Recognizing a thioredoxin surface with an antibody Fv

The site on this Hymenobacter thioredoxin poses a problem of mixed chemistry. Aliphatic side chains from its strands lie beside a short helix, among loops that present histidines, polar side chains and backbone groups. A binder has to cover the nonpolar surface while replacing the hydrogen bonds that nearby polar groups would otherwise make with water. All structures and changes in binding described here are computed, and none is measured.

The target sequence is: MTFVSQLSPPPHTTDTAVLLVLLPITTNDSRQQHRIRVALEQLQQQLSPAIRVLKIDEATHPAVVHSFHAQQLPACVLVRQGVELWRQQGLPDAENEVALLLSKLTYNDPTCTVS

The starting Fv is: VH: EVQLQQSGTVLARPGTSVKMSCKASGYTFTNYDIHWVKQRPGQGLEWIGSIYPGDGKTNYKQKFKGKAKLTAVTSASTAYMEVNSLTNEDSAVYYCTRSSSLLHFSYWGQGTLVTVSA VL: DIQMTQTTSSLSASLGDRVTIGCRASQDIDDALNWYQQKPDGAVRLLIYYTDLSGSGVPSRFSGSGSGTHFSLTISNLEQEDIGTYFCHQIYSDSLTFGSGTKLEIK

Predicted starting complex, target first:
């Protein structure tokens, strides 16, 4: 598995959006995995409860990661109710992308409570 | 609207092959995997394999390697599955389905019934 | 291959009941599990993806839970349209194994 089960889970609703963070096999180093997990936990705190962060490693879940057909890994993909809303190449940056990610929900849900 | 239209019922004899089709519409055919799923009468669902029409790359469950062949014709937005060396165990409904994010199969064809009998 | 076990092959319940359908994996698959409904006419529909996330248009009375090796699908307030067979589906490994299914009948 990714380390998704090690992240603090947000309150769940049926329309909770998910930010999928897709990691290549080359991030299998335990020190790098630890740094990424810490960064994603910080991001999760800023995105709760509107967006749940899930880390998915190619090393343990190659089929899931490959199904996105990303041009490069790492990448992240925002999904809501099974529909892809947005994606980018690279890891998410908590300082610059929280507002951007939340804005993707506002367009698709006028009653969004995140902000 | 995403739709997957499958070819019709096939009656086949043991030892022959069958090739069935799955015509996709309502989305960019080359951007998503097509998966194939087998269901024997009164039994559960069994994943066979997948094809990415964008580059033709296939993945198969080990049991079906050499037994099933997945292809796609991008100009016709159609995926195909050929099952060879048919036996009674191959009598089943075969579904095509398109995966979405997190490998969930959100769109399903109506199924193709294959009956193998002497 | 990862084996997915649904020990209850069929169950019968009344309208308005709460029903829980279980699924076990032969190894830890984290949260990489989906649920599908197959109607009696053969039509298949995604209900829940990645353990507890709802598919588009799926009624809120369907919910999923679990992790690791034990997962469940709960249907609250059963309705006539819920008749069908429910399958779990692991997406952790390349084999993409389905459970054997649980047939739900309403009396």

Numbering is sequential along each chain and follows no antibody scheme. Binder residues carry the prefix VH or VL, and unprefixed residues belong to the target. Initially, CDR-H3 meets the helix and strands, VH D33 and VH Y52 meet H69, and VL spans the surface from H12 to H61 and G82. Each step mutates the template, meaning the best design so far, and is compared with it.

Benchmarked against the template, the VL D31->Y variant ranks about equally for predicted binding. Neither aspartate nor tyrosine finds a steady partner from this CDR-L1 position, so the ring adds no lasting contact. Elsewhere VL Y50 gains I56 while VL Y49 loses V79. The template stays as it is.

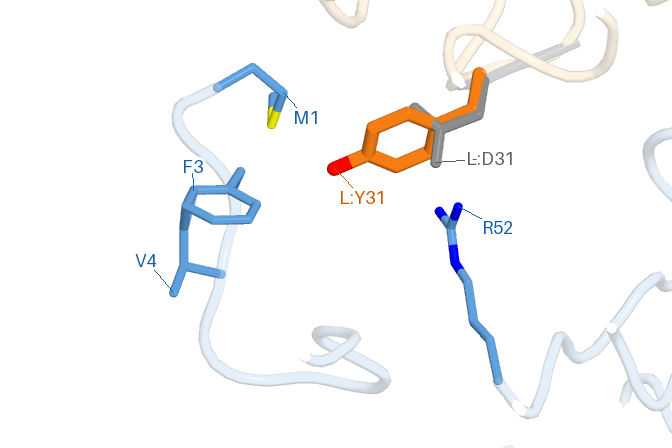
VL D31->Y is shown with target M1, F3, V4 and R52, with the old side chain gray, the new one orange and target residues blue. Here and below, any dashes link polar atoms that lie close in one sampled model; the description keeps to bonds found in a majority of the models.

Our model estimates that VH L102->Y together with VL S54->R leaves binding about unchanged. In CDR-H3, the tyrosine keeps the leucine's contact with L20 and also reaches V79. In CDR-L2, the arginine gives up the serine's contact with T14, and VL D52 stops resting against H12. Gains and losses may cancel, and neither mutation is kept.

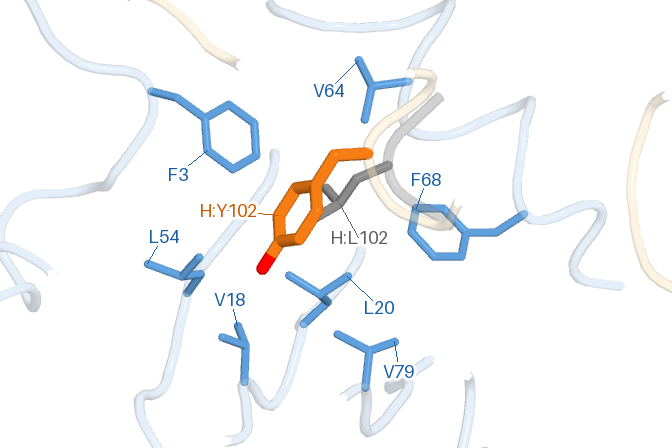
VH L102->Y is shown with target V18, L20, L54, V64, F68 and V79.

Introduced into this binder, VH S100->G is a predicted improvement. The CDR-H3 serine only grazes G82, and the glycine has no steady contact. VL Y50 gains I56 and VL D52 loses its packing with H12, but these changes hardly explain the result. Glycine allows backbone angles that other residues resist, which may help the loop settle. The mutation enters the template.

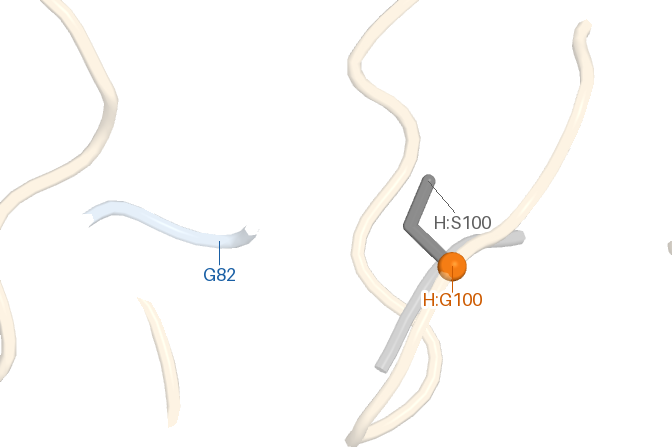
VH S100->G is shown with target G82.

With VH L102->V, predicted binding stays put. The shorter side chain trades L20 for F68, one nonpolar partner for another, and neighboring VH S101 gains a hydrogen bond to E84. The exchange appears even, and leucine remains.

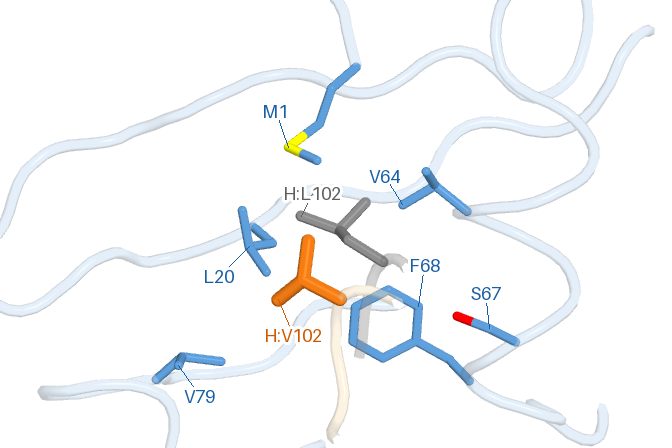
VH L102->V is shown with target L20, V64, S67, F68 and V79.

The isomeric mutation VH L102->I also does little to move predicted binding. Isoleucine retains L20 and adds V64, while VL Y50 loses I56. In the present pose, this nonpolar patch seems to accept several shapes without rewarding any. The template is unchanged.

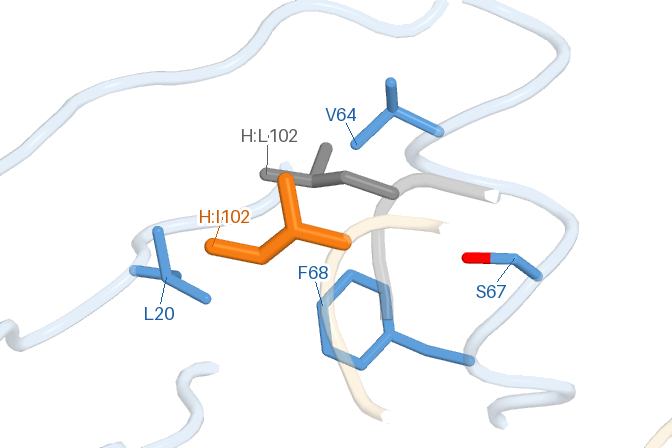
VH L102->I is shown with target L20, V64, S67 and F68.

The VH Y52->T variant shows poorer predicted binding. The CDR-H2 tyrosine lies against H69, which threonine scarcely reaches. VH D33 also loses its packing with that histidine, and VL Y50 loses I56. A broad aromatic face probably covers the imidazole as a short side chain cannot, and tyrosine is retained.

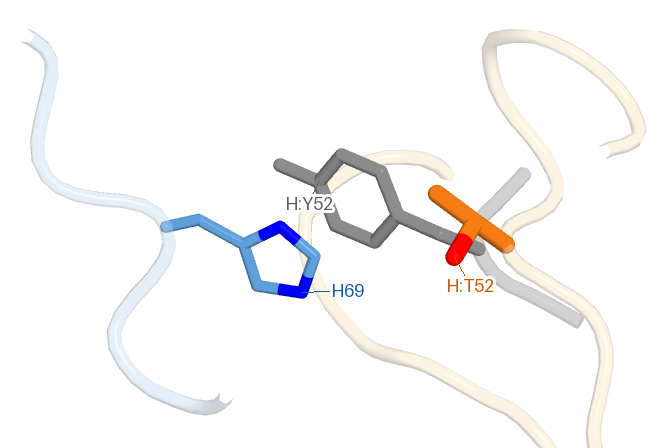
VH Y52->T is shown with target H69.

Set against the template, the variant combining VL S56->I and VL D94->Y ranks higher for predicted binding. In CDR-L2, the serine's contact with Q81 is a backbone hydrogen bond, whereas isoleucine lays its side chain against Q81 and V83. In CDR-L3, the aspartate only brushes A63, whereas tyrosine covers it and hydrogen bonds to H66. VL Y49 loses V79. Both mutations bring larger side chains to exposed target surface, but their contributions cannot be separated. Both are carried forward.

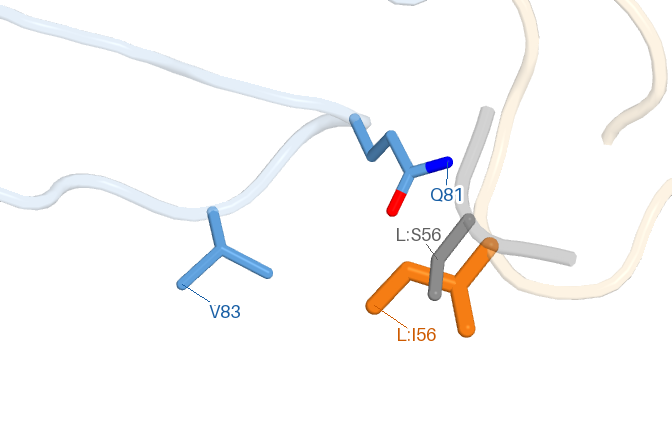
VL S56->I is shown with target Q81 and V83.

Our model estimates that VL Y50->S with VL S54->T greatly diminishes binding. Of these CDR-L2 positions, the first loses the tyrosine's contact with L54, leaving a serine that merely skims F3. At the second, threonine preserves the backbone pairing with T14 and also packs against it. New contacts from VL A32 to F3 and VL S67 to M1 do not compensate. Losing the ring is the likelier cause, although the pair does not prove it. Both are discarded.

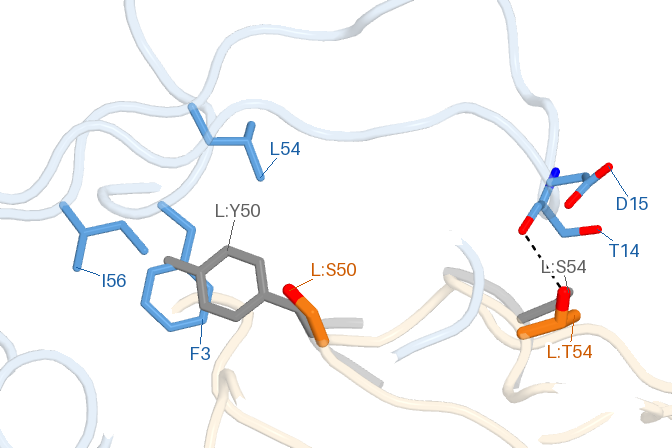
VL Y50->S and VL S54->T are shown with target F3, T14, D15, L54 and I56.

Placed in CDR-H3, VH L103->Y is a predicted improvement. Leucine rests on A63, V64 and S67 of the helix. Tyrosine gives up V64, keeps the others and hydrogen bonds to the backbone of A63. The pose shifts: VH S101 bonds to E84, and VH L102 meets F68 and bonds to S67 through its backbone, while VL S54 loses its backbone pairing with T14. A ring with a polar tip appears to suit this helix, which offers both packing surface and hydrogen bond partners. This variant becomes the template.

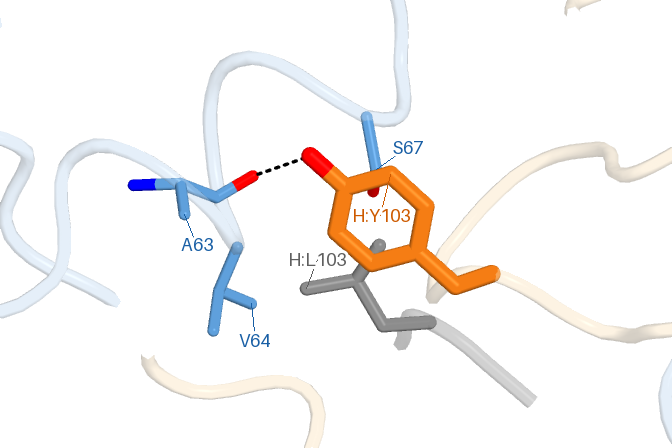
VH L103->Y is shown with target A63, V64 and S67.

When VL Y49->H is combined with VL Y92->H, predicted binding goes down sharply. The framework tyrosine VL Y49 covers V79, Q81 and G82 and bonds to the G82 backbone, whereas histidine makes only glancing contact. In CDR-L3, VL H92 still lies against H61 but bonds to it in place of the T60 backbone. VL I91 gains V64, and VH S101 loses E84. Histidine probably lacks the reach of tyrosine, though the cost cannot be assigned to either position alone. Both tyrosines stay.

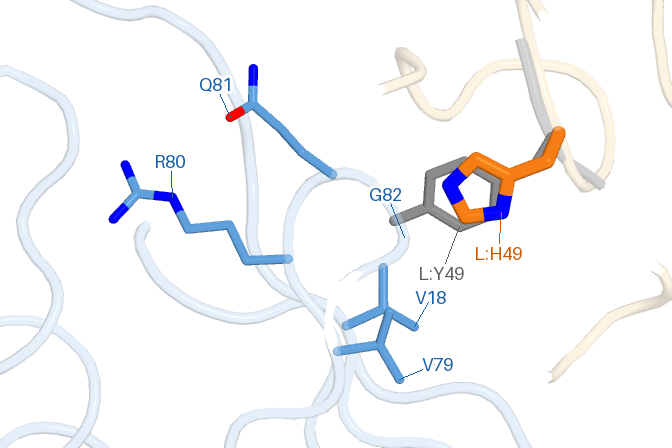
VL Y49->H is shown with target V18, V79, R80, Q81 and G82.

VH L102->V is worth a look on the present template, where it severely impairs predicted binding. Leucine now touches F68 and makes a backbone hydrogen bond to S67, whereas valine sits against L20 and V79. The pose shifts, and VH Y103 loses both its bond and its packing with A63, despite new VL contacts with M1, F3 and T14. The same mutation is neutral earlier, which suggests that the rearranged loop has become more demanding. Leucine is kept.

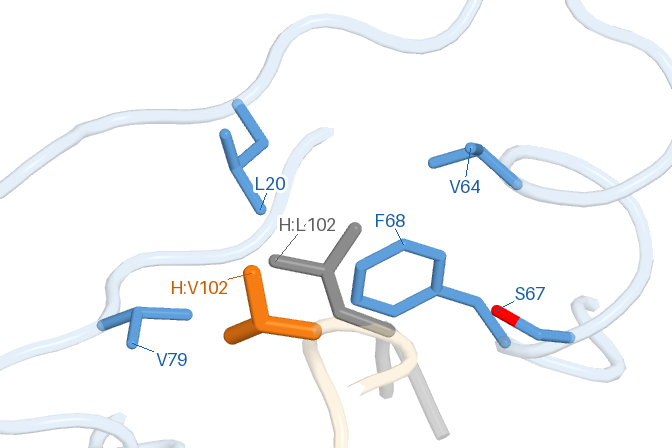
VH L102->V is shown with target L20, V64, S67, F68 and V79.

The VL I91->W variant shows weaker predicted binding. The CDR-L3 isoleucine lightly touches A63 and V64, while tryptophan reaches F3 in a shifted pose. CDR-H3 gains backbone bonds to G82 and E84 and a contact with V79, but VH S101 loses F68 and its own bond to E84, and VH L102 loses S67. The bulky indole may displace a better arrangement, and it is not adopted.

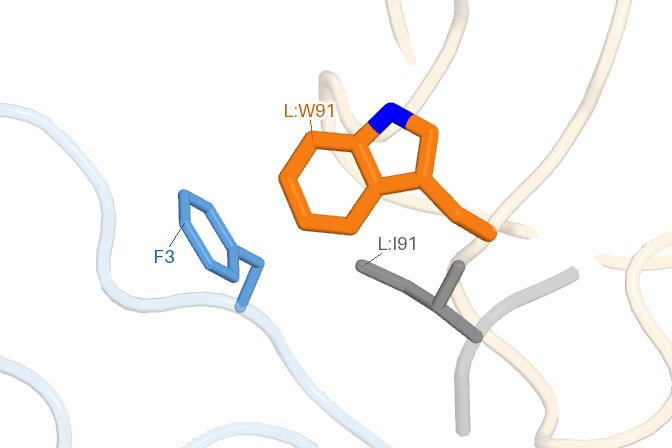
VL I91->W is shown with target F3.

Benchmarked against the template, the variant with VL S54->R and VL S93->Q ranks far lower for predicted binding. The serine at VL position 54 only grazes Q81 and G82, whereas arginine engages T14 and forms a salt bridge with D15. In CDR-L3, glutamine is as marginal at A63 as serine. Meanwhile VH H104 loses its bond to the G82 backbone and VL Y94 its bond to H66. These losses may outweigh an exposed salt bridge, but neither mutation is isolated, and neither is kept.

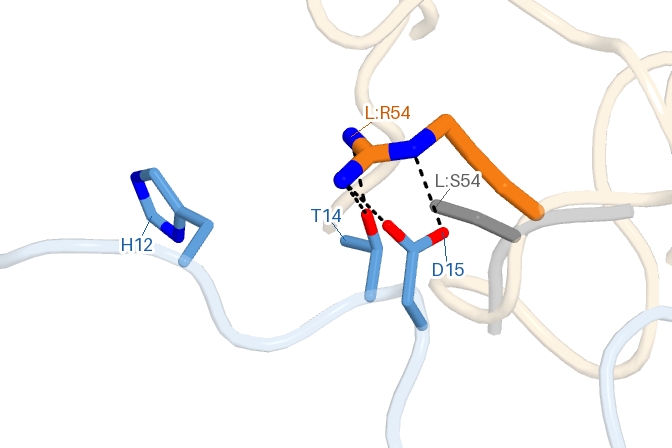
VL S54->R is shown with target H12, T14 and D15.

Our model estimates that VH H104->N boosts binding. The CDR-H3 histidine lies against G82 and bonds to its backbone, and asparagine keeps the bond without the packing. VH S106 now also bonds to that backbone, and VL S54 regains its backbone pairing with T14. The compact amide plausibly lets its neighbors approach more closely. It joins the template.

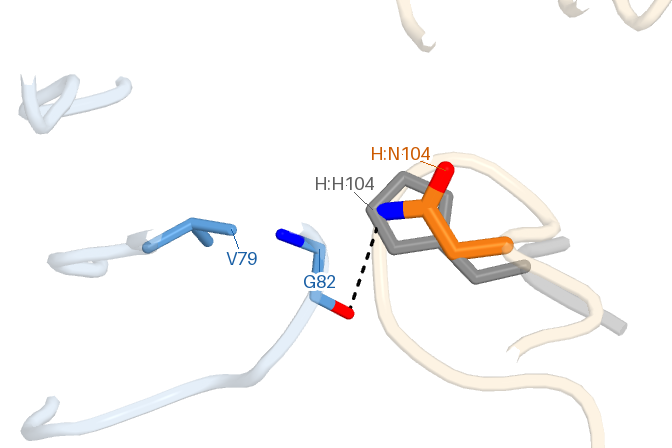
VH H104->N is shown with target V79 and G82.

Introduced here, VL I91->V is a setback for predicted binding. Isoleucine brushes A63 and V64, valine only V64, and VH S106 loses its bond to G82. Such faint direct contacts explain little. Since both larger and smaller replacements fare worse, isoleucine may act as a spacer that positions the loops, and it remains.

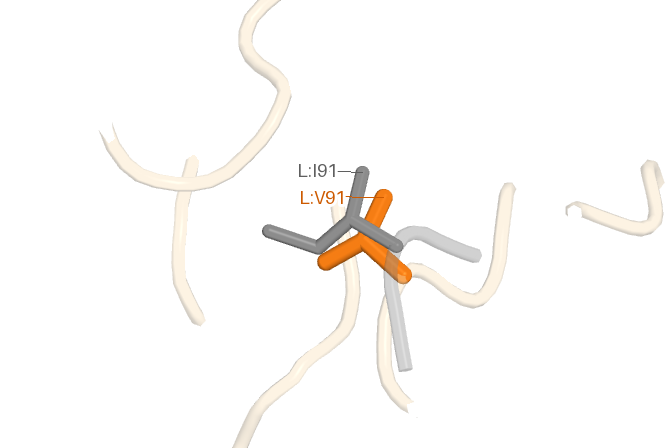
VL I91->V is shown with no target residue close enough to be drawn.

With VH N104->D, predicted binding falls steeply. Aspartate has nearly the shape of asparagine but barely meets G82, and the hydrogen bond disappears. So do those from VH S106 to G82, VH S101 to E84 and VH L102 to S67. Histidine and asparagine can donate to a backbone carbonyl, whereas a carboxylate cannot and may also be repelled by E84. Asparagine stays.

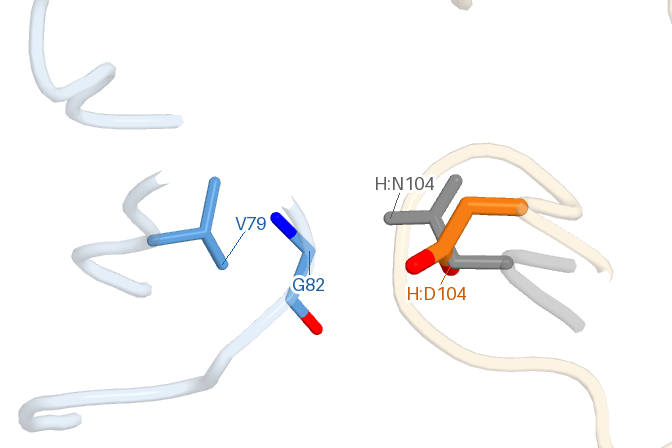
VH N104->D is shown with target V79 and G82.

The best design overall carries VH S100->G, VH L103->Y, VH H104->N, VL S56->I and VL D94->Y. Its predicted binding is far better than that of the starting Fv, and its interface is modelled with confidence.

Its sequence is: VH: EVQLQQSGTVLARPGTSVKMSCKASGYTFTNYDIHWVKQRPGQGLEWIGSIYPGDGKTNYKQKFKGKAKLTAVTSASTAYMEVNSLTNEDSAVYYCTRSGSLYNFSYWGQGTLVTVSA VL: DIQMTQTTSSLSASLGDRVTIGCRASQDIDDALNWYQQKPDGAVRLLIYYTDLSGIGVPSRFSGSGSGTHFSLTISNLEQEDIGTYFCHQIYSYSLTFGSGTKLEIK

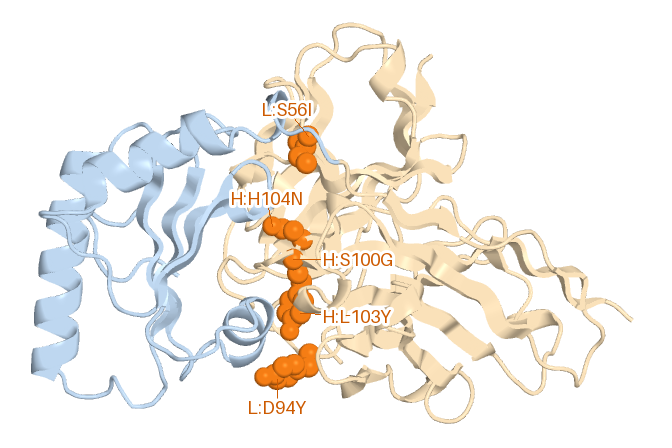
The whole final complex is shown with the target pale blue, the binder pale orange and side chains that differ from the start as orange spheres.

The predictions favor a binder that joins nonpolar packing to neutral hydrogen bonds with the target backbone. At the helix, they favor tyrosine at VH 103 for A63 and S67, with leucine at VH 102 against L20 and F68. At G82 they favor a compact donor, asparagine at VH 104, supported by VH S106. Glycine suits VH 100, isoleucine suits VL 91, and H69 prefers the ring of VH Y52. Evidence from paired mutations also supports tyrosines at VL 49, 50, 92 and 94, and isoleucine at VL 56 beside Q81 and V83. The predictions argue against a negative charge beside G82, against shrinking the contacting aromatic rings, and against accepting a new salt bridge or bulky contact at the expense of the hydrogen bonds made by CDR-H3.